The starting design is a nanobody set against Rof, a transcriptional antiterminator from Acidithiobacillus. Its CDR3 loop runs along a strand of the target, with CDR2 adding salt bridges nearby. All structures and binding effects here are predictions rather than measurements, and may be mistaken.

Target sequence: MASEPPYIPIGCALHSELELAAIQRRRVRLQLRDGRELRGIIADVWTEKGREYLRLRSEDGKEQVVDLAWMESVG

Starting nanobody: QVQLQESGGGLVQAGGSLRLSCAASGNTDSIEFTGWYRQAPGKERELVAGIRSGGGTDYADSVKGRFTISRDNAKNTVYLQMNSLKPEDTAVYYCAVDLDPRVIDYDDPDYWGQGTQVTVSS

Numbering is sequential along each chain, not by an antibody scheme. Binder Arg102, Ile104 and Tyr106 form backbone hydrogen bonds with target Asp67, Val65 and Glu63, respectively. Binder Val103 rests against target Arg36, Leu38, Gln64 and Val66. Salt bridges join binder Arg52, Asp58, Asp100 and Arg102 to target Glu48, Arg55, Arg36 and Asp34, in that order. Each trial changes the parent, meaning the best binder so far.

## Trial 1: positions 100 and 101

Changing aspartate 100 to leucine and proline 101 to isoleucine is predicted to strongly destabilize the complex. In the parent, Asp100 pairs with target Arg36, while Pro101 only grazes target Asp67. The variant cannot be placed reliably, perhaps because it loses both a charge pair and proline's restraint on the loop. The parent stays.

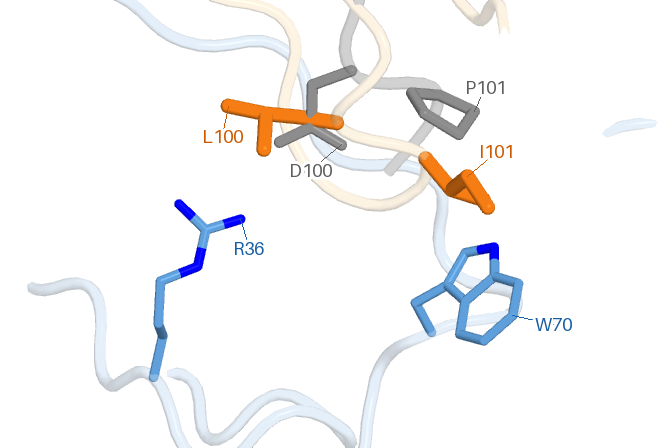
Aspartate 100 to leucine and proline 101 to isoleucine, with old side chains in gray, new ones in orange, and target Arg36 and Trp70 in blue. Each close-up shows one of several predicted models, with close polar atoms joined by dashes; only those that persist from model to model count as bonds in the text.

## Trial 2: positions 56 and 107

Glycine 56 to serine with aspartate 107 to proline gives a large predicted destabilization, and neither is kept. The parent's Gly56 brushes target Glu48, and its Asp107 lies against target Lys62 and hydrogen-bonds to the Glu63 backbone. Proline may disturb that arrangement, but there is no dependable model of the variant to show it.

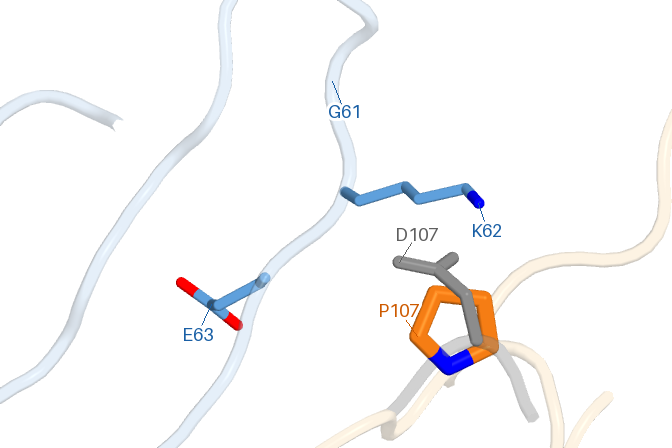
Aspartate 107 to proline, overlaid on the parent's pose near target Gly61, Lys62 and Glu63.

## Trial 3: positions 56 and 107

The pair glycine 56 to asparagine and aspartate 107 to asparagine is predicted to destabilize the complex severely. The binder's placement becomes uncertain, and the parent stands. Asparagine is close to aspartate in shape, so suspicion falls partly on the loss of binder Gly56, shared with trial 2, though neither trial isolates it.

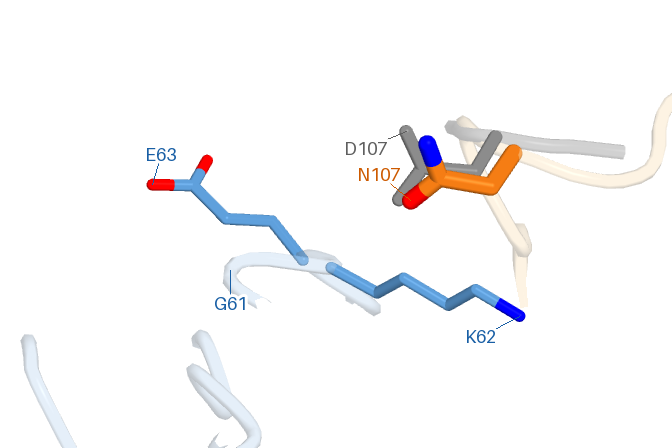
Aspartate 107 to asparagine beside target Gly61, Lys62 and Glu63.

## Trial 4: positions 58 and 105

With aspartate 58 to glutamate and aspartate 105 to glutamine, the complex is predicted to be far less stable. The parent's Asp58 pairs with target Arg55, and its Asp105 leans on target Gln64. Both replacements are longer and might fit these spacings poorly, but no trustworthy pose emerges. Both are dropped.

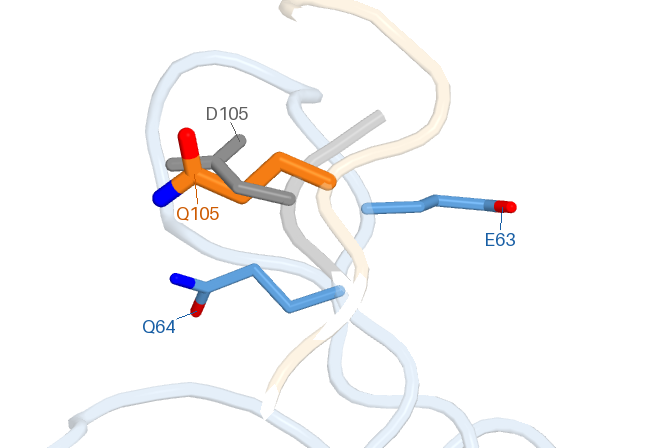
Aspartate 105 to glutamine near target Glu63 and Gln64.

## Trial 5: positions 54 and 105

Together, glycine 54 to serine and aspartate 105 to threonine are predicted to destabilize the complex, so the parent is retained. Its Gly54 makes glancing contact with target Lys49, and its Asp105 meets target Gln64. The variant has no well-defined placement, leaving the responsible change unclear.

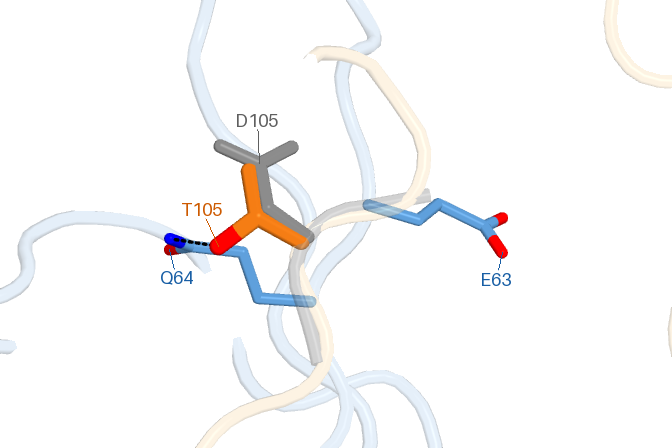
Aspartate 105 to threonine near target Glu63 and Gln64.

## Trial 6: positions 53 and 102

Changing serine 53 to arginine and arginine 102 to tyrosine is predicted to stabilize the complex. Binder Arg102 pairs with target Asp34 but also sits near the positive charge of target Arg36. Tyrosine gives up the salt bridge, removes that repulsion and lies against target Asp67 and Trp70, with the backbone bond intact. Binder Arg53 gains only faint contact with target Glu4. A neutral side chain plausibly suits position 102 better, though the two effects cannot be separated. Both changes carry forward.

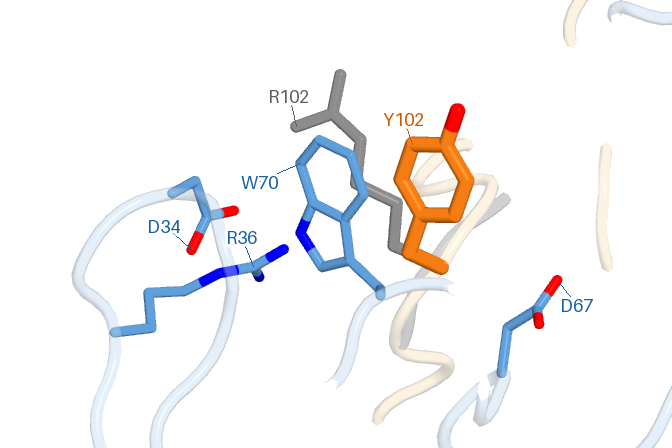
Arginine 102 to tyrosine among target Asp34, Arg36, Asp67 and Trp70.

## Trial 7: positions 98 and 107

Aspartate 98 to asparagine plus aspartate 107 to glutamine brings a predicted stabilization, and the variant becomes the parent. Binder position 98 has no lasting target contact before or after. Gln107 keeps the aspartate's contacts with target Lys62 and the Glu63 backbone, so the contacts do not explain the gain. Less negative charge in an acidic loop near target Glu63 is one possible reason.

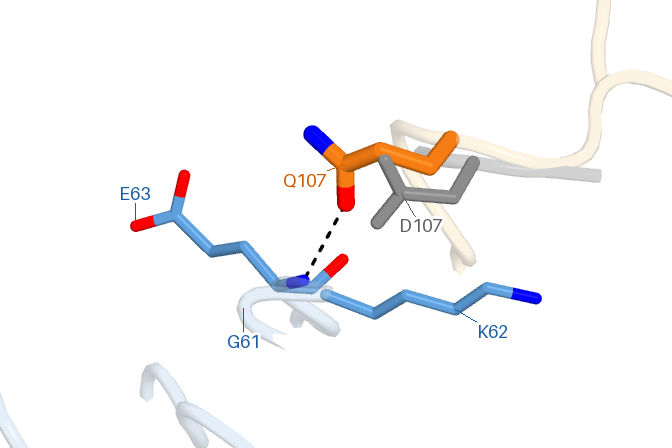
Aspartate 107 to glutamine beside target Gly61, Lys62 and Glu63.

## Trial 8: positions 27 and 102

After asparagine 27 to glutamine and tyrosine 102 to isoleucine, the complex is predicted to be more stable. Binder position 27, in CDR1, makes no steady contact either way. Ile102 retains the backbone bond to target Asp67 and the contact with Trp70, and its side chain now meets target Asp34 in place of Asp67. A compact hydrophobic group may fit well here, although the changes are not tested separately. Both are kept.

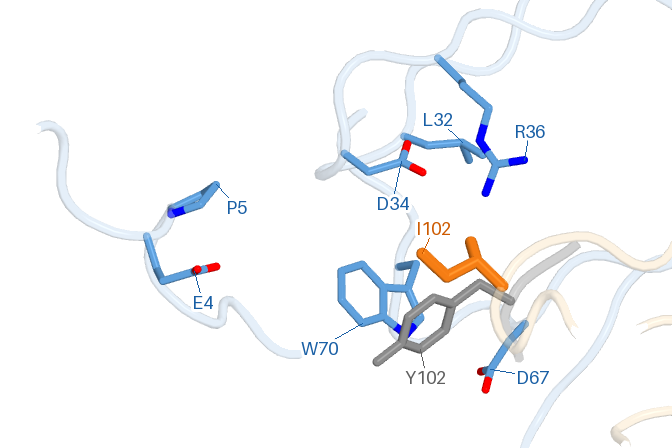
Tyrosine 102 to isoleucine, with target residues including Asp34, Arg36, Asp67 and Trp70.

## Trial 9: positions 52 and 107

Combining arginine 52 to phenylalanine with glutamine 107 to aspartate is predicted to destabilize the complex sharply. Binder Phe52 touches target Val65 but cannot replace the salt bridge to Glu48. Binder Asp107 stays against target Lys62 without the bond to the Glu63 backbone, and binder Val103 loses target Val66. The new hydrophobic contact apparently does not repay these losses. The parent stays.

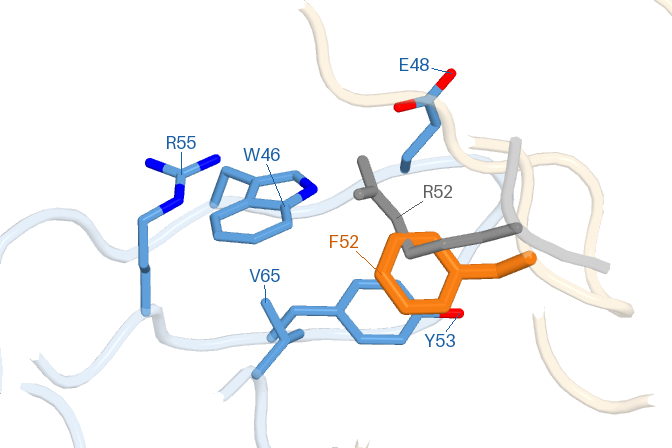
Arginine 52 to phenylalanine among target Trp46, Glu48, Tyr53, Arg55 and Val65.

## Trial 10: position 101

On its own, proline 101 to histidine causes a large predicted destabilization and is discarded. The parent's proline hardly reaches target Asp67, yet the variant cannot be positioned with confidence. Proline probably matters through loop shape, its ring holding the neighboring residues in line with the target strand.

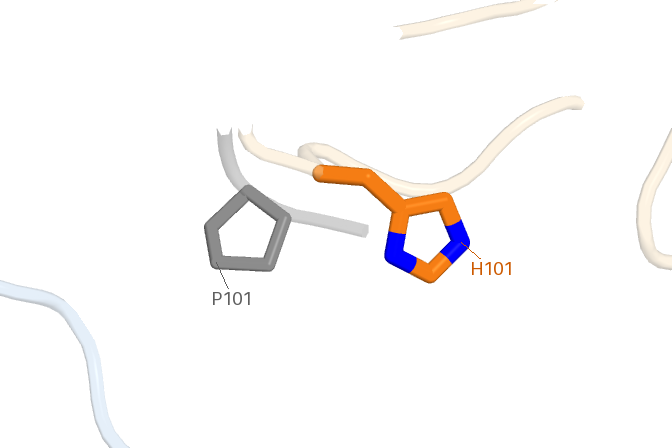
Proline 101 to histidine, with no target residue close enough to be drawn.

## Trial 11: position 100

The single change aspartate 100 to asparagine is predicted to greatly destabilize the complex. The salt bridge with target Arg36 dwindles to a marginal contact, and a new one between binder Asp105 and target Lys62 does not compensate. Asparagine keeps roughly the same size without the charge, which suggests that the charge is what counts. Asp100 stays.

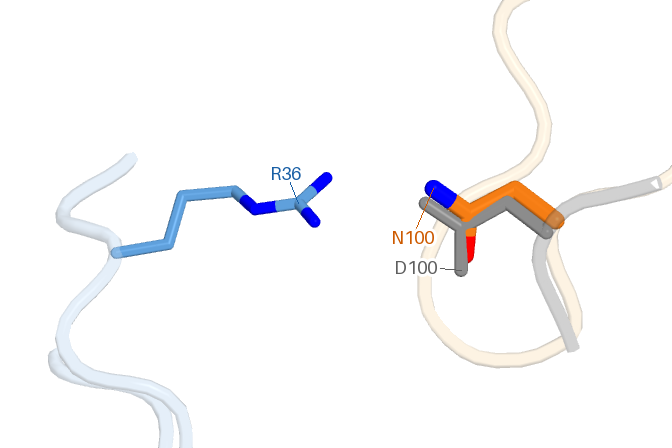
Aspartate 100 to asparagine beside target Arg36.

## Trial 12: positions 103 and 106

Valine 103 to tyrosine and tyrosine 106 to phenylalanine leave the predicted complex much less stable, and neither is adopted. The parent's Val103 nestles among target Arg36, Leu38, Gln64 and Val66, while its Tyr106 bonds to the target backbone at Glu63 and touches Val65. No reliable pose results. An aromatic ring may be too bulky at 103, though losing the hydroxyl at 106 could also matter.

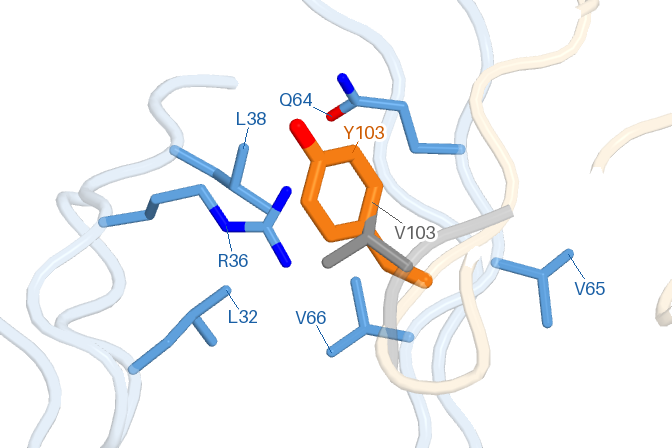
Valine 103 to tyrosine, with target residues including Arg36, Leu38, Gln64 and Val66.

## Trial 13: position 105

Made alone, aspartate 105 to threonine is predicted to stabilize the complex and is carried forward. Threonine keeps the contact with target Gln64, adds a hydrogen bond to it and reaches target Lys62. Binder Asp108 also settles against Lys62 in a salt bridge. A small hydroxyl-bearing side chain seems to suit this polar surface. The loss in trial 5 may therefore reflect the accompanying serine at 54, or the different parent.

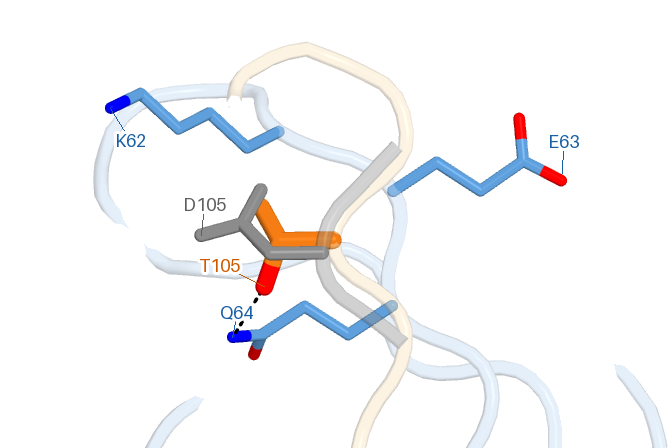
Aspartate 105 to threonine beside target Lys62, Glu63 and Gln64.

## Trial 14: positions 52 and 104

For arginine 52 to lysine with isoleucine 104 to tryptophan, the prediction is strong destabilization. The parent's Arg52 pairs with target Glu48, and its Ile104 shares a backbone bond with target Val65. Lysine keeps the charge but has less reach, and tryptophan could crowd the paired backbones. The variant's pose is too uncertain to distinguish these explanations, and the parent stands.

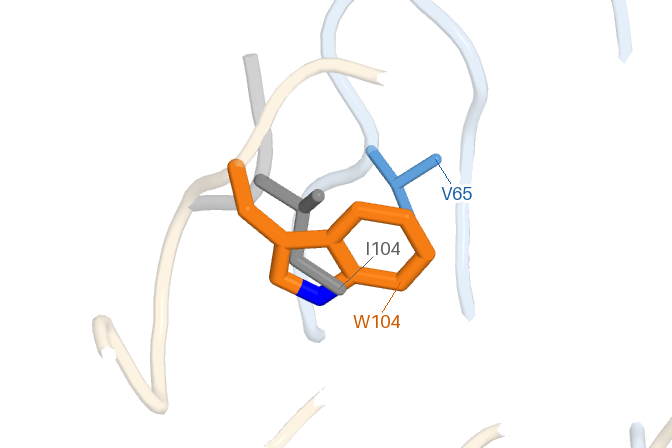
Isoleucine 104 to tryptophan next to target Val65.

## Trial 15: positions 102 and 103

Changing isoleucine 102 to glycine and valine 103 to isoleucine is predicted to destabilize the complex. Glycine keeps the backbone bond to target Asp67 but has no side chain to offer Asp34 or Trp70. Binder Ile103 gains target Leu32 while leaving Gln64 and Val66. Elsewhere, binder Asp100 loses its salt bridge to target Arg36, and binder Glu32 approaches the like charge of target Asp67. These costs seem to outweigh gains such as a backbone hydrogen bond from binder Thr57 to target Glu48. Neither change is kept.

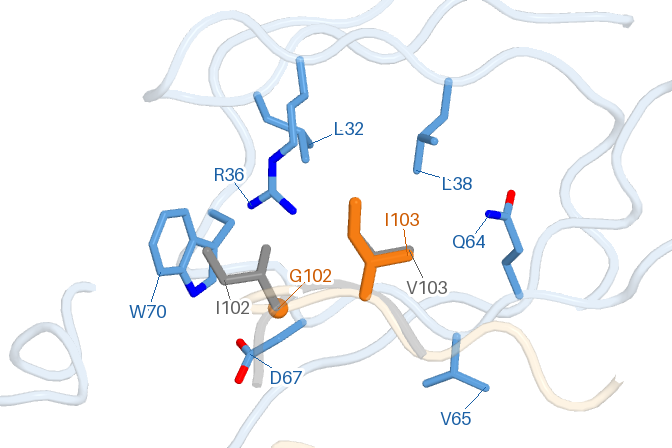
Isoleucine 102 to glycine and valine 103 to isoleucine, with target residues including Leu32, Arg36, Leu38, Asp67 and Trp70.

## Trial 16: positions 105 and 108

Threonine 105 to lysine with aspartate 108 to asparagine lowers the predicted stability of the complex, so the parent remains. Binder Lys105 still touches target Gln64 but loses the hydrogen bond and the contact with target Lys62. Binder Asn108 disengages from Lys62 altogether. Adding a positive charge and removing a negative one probably suits this lysine poorly.

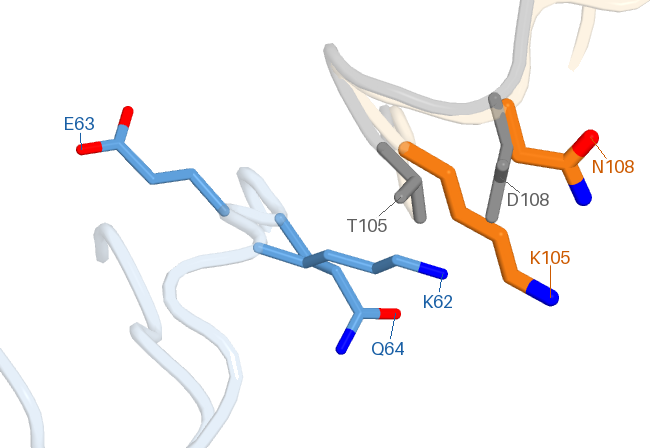
Threonine 105 to lysine and aspartate 108 to asparagine near target Lys62, Glu63 and Gln64.

## Trial 17: positions 52 and 103

Arginine 52 to asparagine and valine 103 to tyrosine are together predicted to destabilize the complex heavily, and both are dropped. No convincing placement is found. Asparagine cannot form the salt bridge with target Glu48, and tyrosine may overfill the site by target Leu38 and Val66. Either could account for the result.

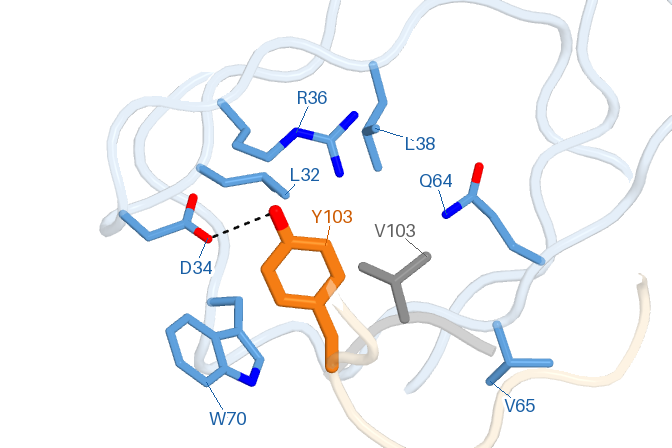
Valine 103 to tyrosine, with target residues including Leu32, Arg36, Leu38 and Gln64.

## Trial 18: positions 103 and 107

With valine 103 to methionine and glutamine 107 to proline, a large destabilization is predicted. The variant's pose is unresolved. Methionine is longer and more flexible than the valine lying against target Leu38 and Val66, and proline may disrupt the hydrogen bond to the backbone of target Glu63. The parent is unchanged.

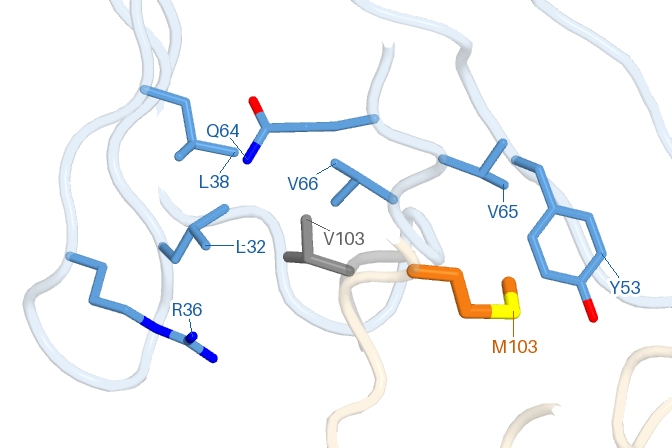
Valine 103 to methionine, with target residues including Leu32, Arg36, Leu38, Gln64 and Val66.

## The resulting design

The best design overall comes from trial 13: QVQLQESGGGLVQAGGSLRLSCAASGQTDSIEFTGWYRQAPGKERELVAGIRRGGGTDYADSVKGRFTISRDNAKNTVYLQMNSLKPEDTAVYYCAVNLDPIVITYQDPDYWGQGTQVTVSS

Relative to the start, it carries asparagine 27 to glutamine, serine 53 to arginine, aspartate 98 to asparagine, arginine 102 to isoleucine, aspartate 105 to threonine and aspartate 107 to glutamine. Its complex is predicted to be far more stable, and the interface is modelled with confidence.

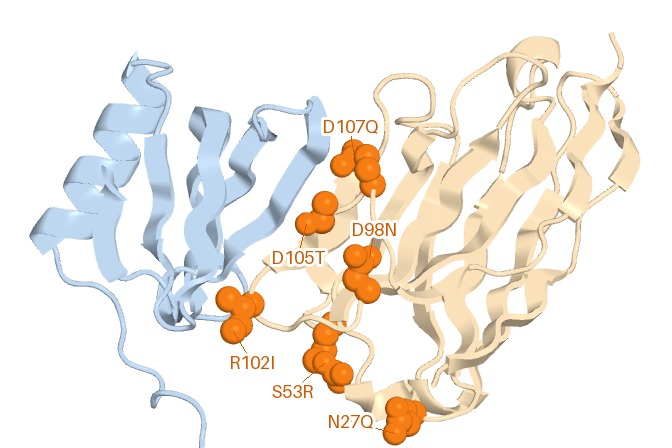
The whole final complex, with the target in pale blue, the binder in pale orange and side chains that differ from the start as orange spheres.

## What this target wants

The predictions favor a CDR3 whose backbone at positions 102, 104 and 106 pairs with target Asp67, Val65 and Glu63. Single changes give the clearest side-chain preferences: negatively charged aspartate at 100 for target Arg36, proline at 101, probably for loop shape, and threonine at 105 for target Lys62 and Gln64.

Paired changes suggest, less firmly, a hydrophobic isoleucine at 102 against target Trp70, a small branched valine at 103 by target Leu38 and Val66, neutral glutamine at 107 by the backbone of target Glu63, and aspartate at 108 for target Lys62. In CDR2, the favored design keeps Arg52 and Asp58 opposite target Glu48 and Arg55, along with glycines at 54 and 56.

The predictions disfavor variants that remove the salt bridges at binder positions 52, 100 or 108, enlarge 103 or 104, replace those CDR2 glycines, or place histidine at 101, glycine at 102, lysine at 105 or proline at 107.